# Designing a minibinder against a YbaB/EbfC family protein

The target is a YbaB/EbfC DNA-binding family protein from Pseudonocardiaceae.

Target sequence: MDRDPGAELSAIESMVADWEHRGAERLARVKEVTDRVAELSATESSADGSVTVTVGANGLPTDIKLAESAKDRPMSELSADIMATLRKAQSRIPRLMADVAGQAGLAGDSVVAHLLTKAEESFPSPEPDKPKTPGADDDYFDDMRMFRDKGAK

Starting minibinder: MSSDTVDKWRRADKIMRSLQSIREEAMEAIVELAEKIGSSPDSLEELRKEIERVISQYERDVEEALAQIS

The predicted pose of the binder on its target:
Amino acid sequence: MDRDPGAELSAIESMVADWEHRGAERLARVKEVTDRVAELSATESSADGSVTVTVGANGLPTDIKLAESAKDRPMSELSADIMATLRKAQSRIPRLMADVAGQAGLAGDSVVAHLLTKAEESFPSPEPDKPKTPGADDDYFDDMRMFRDKGAK
Amino acid sequence: MSSDTVDKWRRADKIMRSLQSIREEAMEAIVELAEKIGSSPDSLEELRKEIERVISQYERDVEEALAQIS
């Protein structure tokens, strides 16, 4: 039939322009995520509140605070709690990043999803091992620690 | 050589240069995000390869469509 090469080329130009427009919107959302991730922090405290640790998006600690009650603790226990609190704070980062991505409309984006998966590998959950369903036997360790507090001092 | 033919190749070349600019911008934005979250060099390389694959496939599809015009 009658082929119009100018019309065919215009259609390709329009298709590419539509793709550019969608790409620009996606890039704007990625830049929004980048800016908000730069402001992320996660703060956690030890069970007795004597240690508080804050980390940034890259997992580096930006603040460690010790309450006056920390003076009454054995140094080995305090050192262990600092490390445990740091790891707990770090483990919050992947979820915080996922929340930011979701708010920017990128929750289903394959590239962002890949980055979030890698963040989870870097900052794993503090749960140690669940190969079978032994969690029913190990549940409520936090409850046992609360009972320990009544007997300590 | 027909001016219509020269104009078509000029417009097709402009389309392909635009796609190259998009590739560079997309790569920059994603790498910046990956650096902010502390991704490892291996993770960055995997990501670069995936972005390259997706954009290169679109570029090939556009090139094929342009070739059918002539």

All structures and binding changes described here are computed predictions, not experimental observations.

## The first helix and the binder's C-terminal end

The first candidate changes isoleucine 30 to valine and glutamine 68 to glutamate, and ranks lower than the starting design, which remains the incumbent. Originally, binder Ile30 rests against target Val30 and Val111, while Gln68 grazes target Arg3. The candidate has no reliable placement on the target, so its contacts cannot be read.

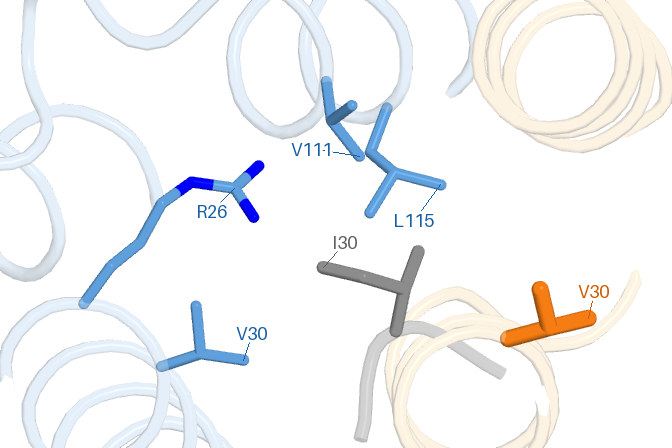
Isoleucine 30 to valine, overlaid on the earlier pose near target Val30 and Val111, with the old side chain gray, the new one orange and target residues blue. Only one of the repeated predictions is pictured each time, with dashes for its possible hydrogen bonds; only those that persist from model to model count as bonds in the text.

Changing glutamate 25 to asparagine, isoleucine 30 to valine and leucine 33 to isoleucine gives weaker predicted binding. The incumbent's Glu25 brushes target Leu27, and its Leu33 meets target Val33 and Leu115. Again the pose is uncertain. Both candidates shorten Ile30, which may cost hydrophobic contact, but neither isolates that edit.

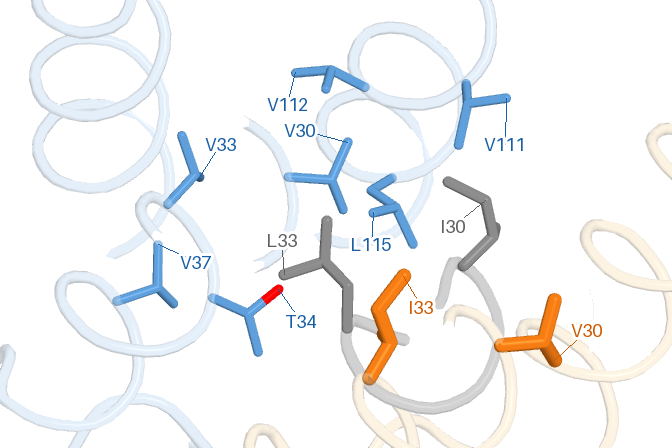
Leucine 33 to isoleucine and isoleucine 30 to valine, near target Val30, Val33, Val111 and Leu115.

With lysine 36 to glutamine and isoleucine 69 to aspartate, the candidate comes out behind in the prediction. Binder Lys36 normally lies against target Thr34 and Ala38, and Ile69 against target Pro5, Glu8, Leu9 and Ile12. No dependable pose emerges, though aspartate plausibly suits this largely nonpolar, partly acidic patch poorly.

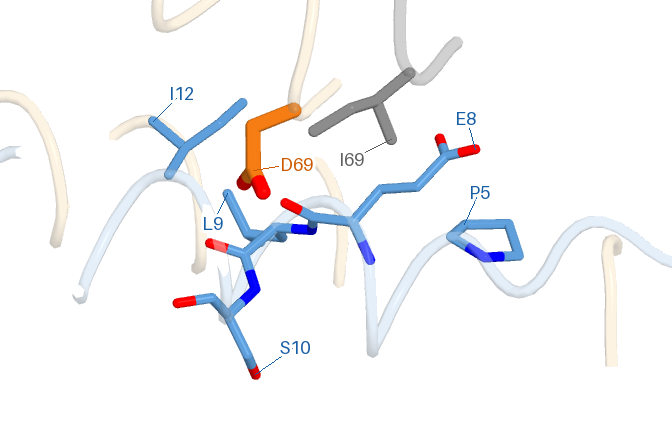
Isoleucine 69 to aspartate, overlaid on the earlier pose near target Pro5, Glu8, Leu9 and Ile12.

The next candidate combines lysine 8 to alanine, isoleucine 51 to methionine and glutamine 68 to asparagine, and underperforms in silico. The original side chains touch target Leu9, Val111 and, lightly, Arg3, respectively. Without a trustworthy new pose, the cause stays open.

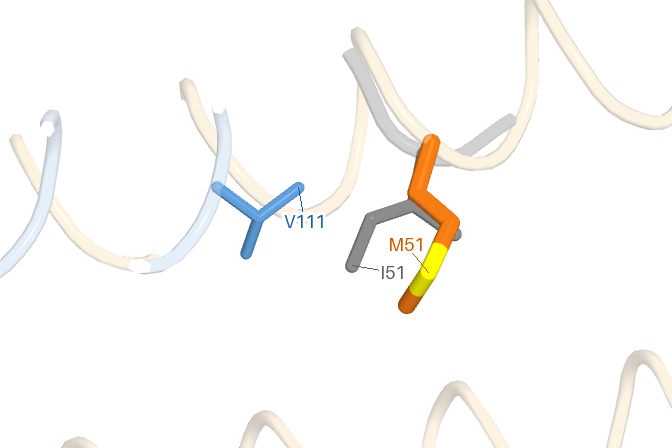
Isoleucine 51 to methionine, overlaid on the earlier pose beside target Val111.

Predicted affinity decreases with lysine 36 to tyrosine and tyrosine 58 to valine. The incumbent's Tyr58 leans on target Trp19, which a small valine might struggle to reach, and a rigid ring replaces the flexible lysine beside target Thr34. Both explanations are tentative because the placement is uncertain.

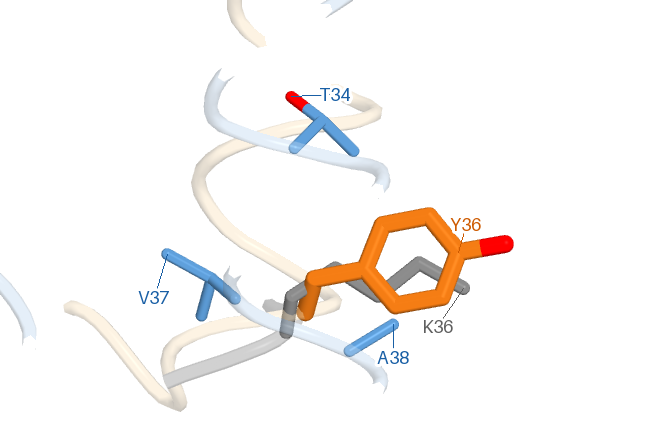
Lysine 36 to tyrosine, near target Thr34, Val37 and Ala38.

Pairing threonine 5 to glutamate with isoleucine 69 to valine gives stronger predicted binding, and this candidate becomes the incumbent. Binder position 5 has no lasting target contact before or after. Val69 keeps target Pro5 and Glu8 but gives up Leu9 and Ile12, so the contacts do not explain the gain.

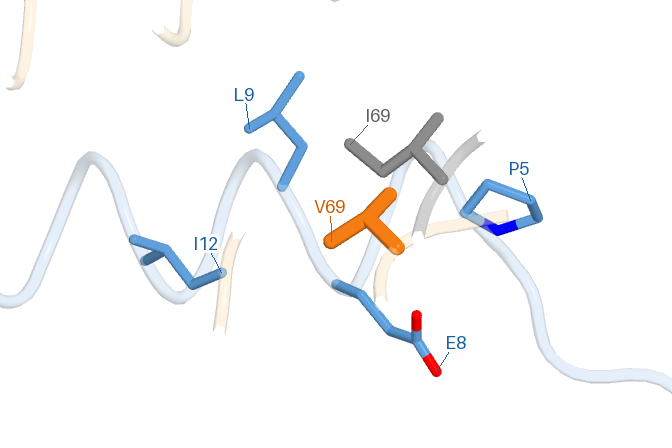
Isoleucine 69 to valine, near target Pro5, Glu8, Leu9 and Ile12.

## Around target Arg26 and Glu13

Alanine 26 to phenylalanine, together with valine 54 to glutamate, comes out far ahead in the prediction, and both edits are carried forward. Binder Ala26 only skims target Leu27, whereas Phe26 lies against both Leu27 and Arg26. Binder Val54 has no persistent partner, but Glu54 forms a salt bridge with that same arginine. An arginine offers a hydrocarbon stalk and a charged tip, so a ring and a carboxylate probably complement each other here, although their contributions cannot be separated.

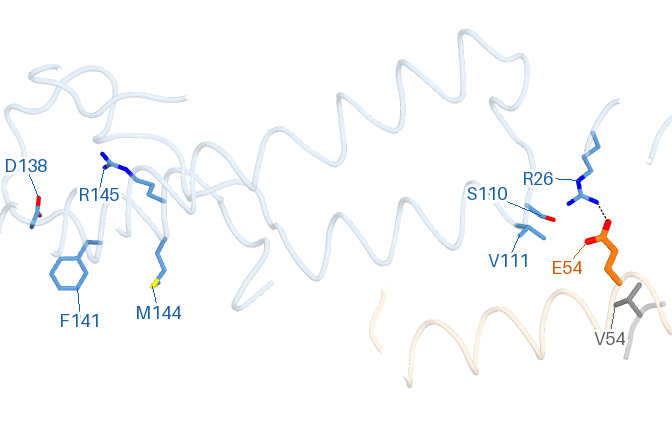
Valine 54 to glutamate, with target Arg26, Ser110 and Val111 among the residues drawn.

A candidate carrying arginine 11 to tyrosine and glutamate 25 to arginine ranks lower. Binder Arg11 hydrogen-bonds to target Ser10 and forms a salt bridge with target Glu13. Tyrosine still touches target Leu9 and hydrogen-bonds to Glu13, but loses the Ser10 bond and the charge pairing. Binder Arg25 also makes less contact with target Leu27 than glutamate does. Either loss could matter.

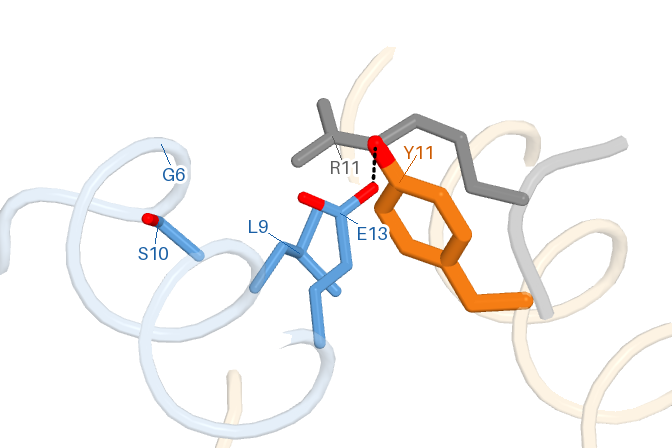
Arginine 11 to tyrosine, near target Leu9, Ser10 and Glu13.

## Hydrophobic contacts along the target's helices

Predicted binding is weaker after leucine 33 to tyrosine and isoleucine 37 to valine. Binder Tyr33 keeps the leucine's partners, target Val33, Thr34 and Leu115. Binder position 37 trades target Met97 and Leu115 for target Val37. The larger, more polar tyrosine may fit poorly, or the lost packing may be responsible.

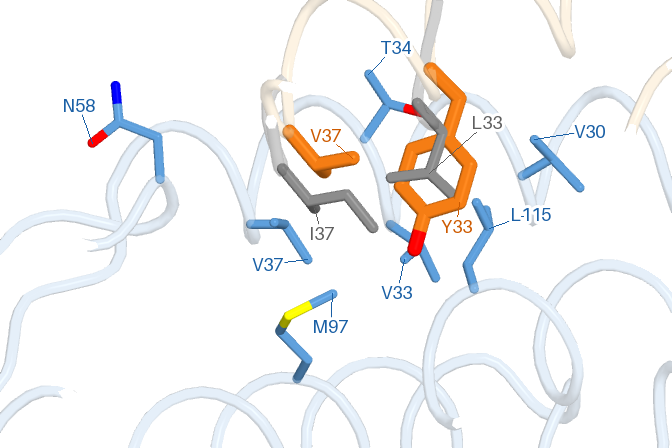
Leucine 33 to tyrosine and isoleucine 37 to valine, near target Val33, Val37, Met97 and Leu115.

Next come phenylalanine 26 to glutamine and valine 69 to tyrosine, and the candidate underperforms in silico. Binder Gln26 retains target Leu27 and hydrogen-bonds to target Arg26, where the ring provides nonpolar contact. Binder Tyr69 shifts from target Pro5 to Glu8 and Ile12. A hydrogen bond may be a poor substitute for the ring, though the edit at 69 confounds that reading.

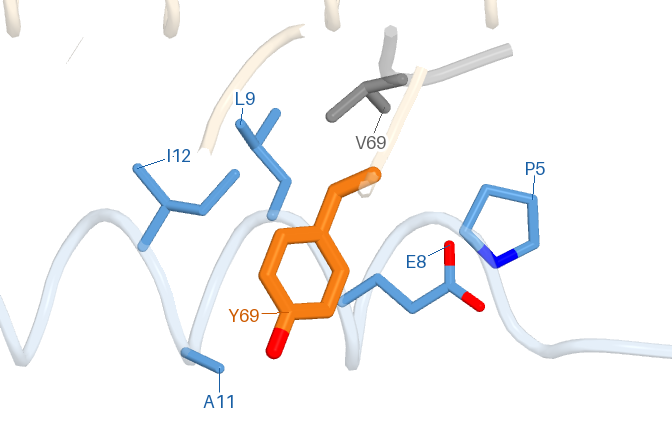
Valine 69 to tyrosine, near target Pro5, Glu8 and Ile12.

Isoleucine 37 to alanine, leucine 47 to isoleucine and tyrosine 58 to phenylalanine leave predicted affinity essentially unchanged, so the incumbent stays. Binder Ala37 keeps target Met97 but loses Leu115, and Ile47 loses target Val111. Binder Phe58 adds target Met15 and Val16 to its Trp19 contact, so gains may offset losses. Evidently, shortening position 37 can be tolerated in some combinations.

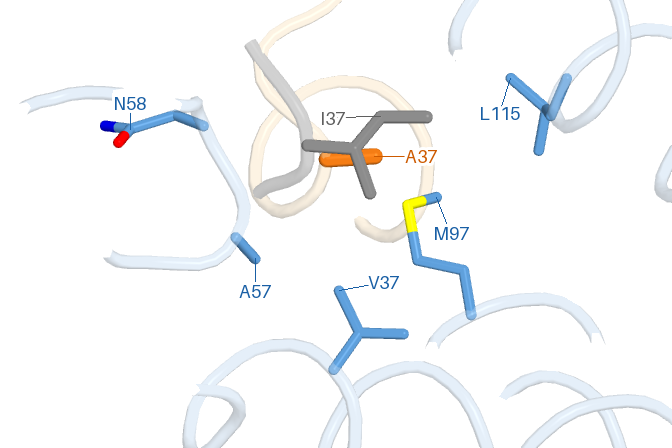
Isoleucine 37 to alanine, near target Val37, Met97 and Leu115.

## The target's Ser110 to Lys118 helix and its neighbors

The candidate with serine 43 to threonine, glutamate 50 to lysine and leucine 66 to isoleucine outperforms the incumbent in silico and replaces it. Binder Thr43 settles against target Lys118, which serine only grazes. Where binder Glu50 hydrogen-bonds to target His114, Lys50 lies along Ser110, Val111 and His114, and binder Glu46 now bonds to the histidine. Binder Ile66 preserves contact with target Ile12. Lysine's long hydrocarbon chain may help by covering more surface, but no edit is tested alone.

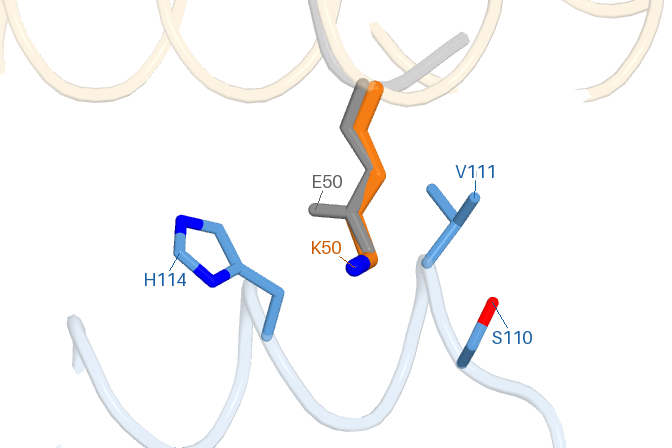
Glutamate 50 to lysine, beside target Ser110, Val111 and His114.

Combining isoleucine 30 to leucine with tyrosine 58 to phenylalanine gives much weaker predicted binding. Binder Leu30 still meets target Val30 and Val111, and Phe58 again reaches target Met15, Val16 and Trp19. Nearby contacts rearrange, however: binder Phe26 loses target Val30, Leu33 loses target Val37, and Leu47 exchanges target His114 for Val111. Since Phe58 appears earlier with no net penalty, leucine's different branching is the likelier, though unproven, cause.

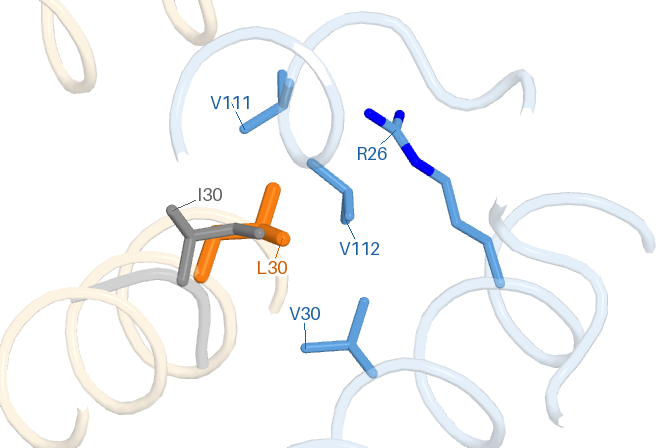
Isoleucine 30 to leucine, near target Arg26, Val30, Val111 and Val112.

Alanine 29 to glutamate, also paired with tyrosine 58 to phenylalanine, ranks lower. Binder Ala29 has only glancing contacts, whereas Glu29 presses against target Leu27, Val30 and Lys31 and hydrogen-bonds to Thr34. Binder Phe58 gains target Met15 and Val16 as before. These additions do not explain the decline, although placing a charge against nonpolar residues could carry a cost.

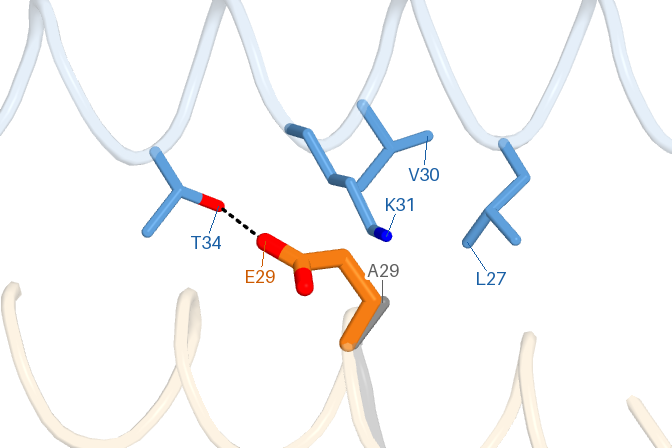
Alanine 29 to glutamate, near target Leu27, Val30, Lys31 and Thr34.

With glutamate 54 to glutamine and isoleucine 66 to valine, predicted affinity decreases. Binder Gln54 hydrogen-bonds to target Arg26 and Ser110 but cannot form the salt bridge, while the smaller Val66 still reaches target Ile12. This suggests that the charge at 54 matters, though the edit at 66 may contribute.

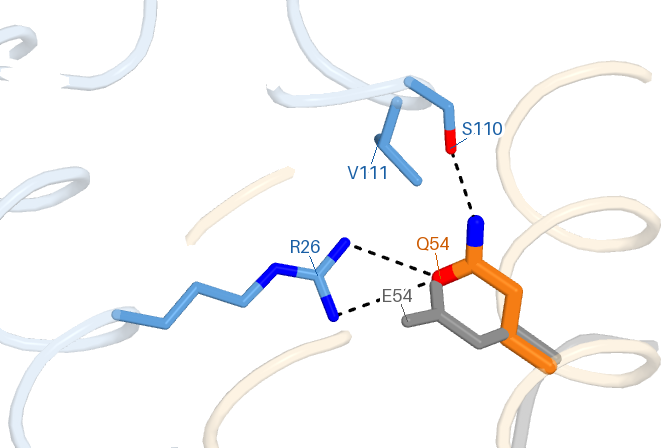
Glutamate 54 to glutamine, near target Arg26, Ser110 and Val111.

A candidate with alanine 34 to phenylalanine, glutamate 46 to threonine and lysine 50 to arginine comes out far behind in the prediction. Binder Phe34 makes fuller contact with target Leu115 than alanine does. However, Thr46 loses the hydrogen bond to target His114 and the salt bridge to Lys118, and Arg50 has no stable target contact despite keeping the positive charge. Binder Ile30 and Leu33 also lose some packing, perhaps because the new ring pushes the helices apart.

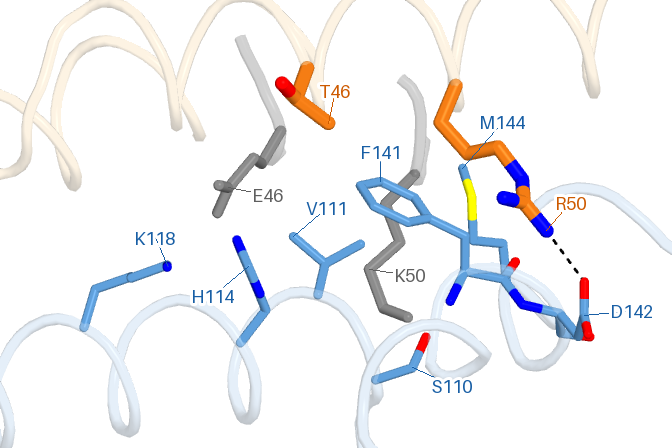
Lysine 50 to arginine and glutamate 46 to threonine, near target Ser110, Val111, His114 and Lys118.

## What the target wants

The best design carries Glu5, Phe26, Thr43, Lys50, Glu54, Ile66 and Val69. It ranks far higher than the start, and its interface is predicted with confidence.

Final minibinder: MSSDEVDKWRRADKIMRSLQSIREEFMEAIVELAEKIGSSPDTLEELRKKIEREISQYERDVEEAIAQVS

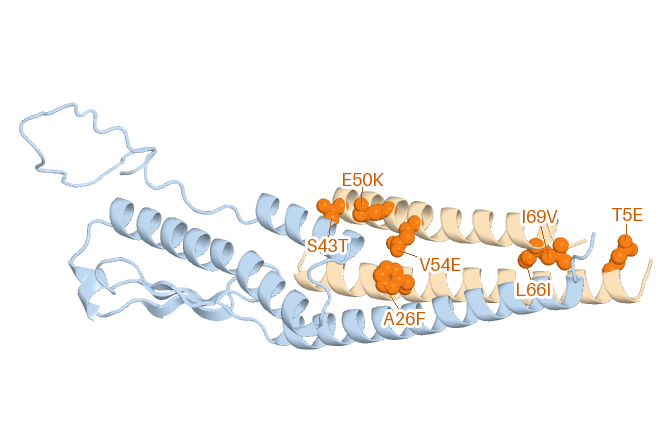
The final complex, with the target pale blue, the binder pale orange and side chains that differ from the start shown as orange spheres.

The predictions favor a long hydrophobic interface. Binder Phe26, Ile30 and Leu33 cover the target surface around Leu27, Val30, Val33, Val111 and Leu115. Binder Leu19, Ile22, Ile55 and Tyr58 gather around target Trp19, while Ile66 meets target Ile12 and a compact Val69 meets target Pro5.

They also favor matched charges: binder Arg11 opposite target Glu13, Glu54 opposite target Arg26, and Glu46 beside target His114 and Lys118. Lysine at binder position 50 lies along that same target helix.

Since edits always come in groups, the cautions are inferences. The predictions discourage reshaping binder Ile30 or Leu33, replacing the ring at 26 with a polar side chain, removing salt bridges, and introducing glutamate at 29, a bulky ring at 34, arginine at 50, or aspartate or tyrosine at 69. Extra contacts alone do not ensure stronger predicted binding.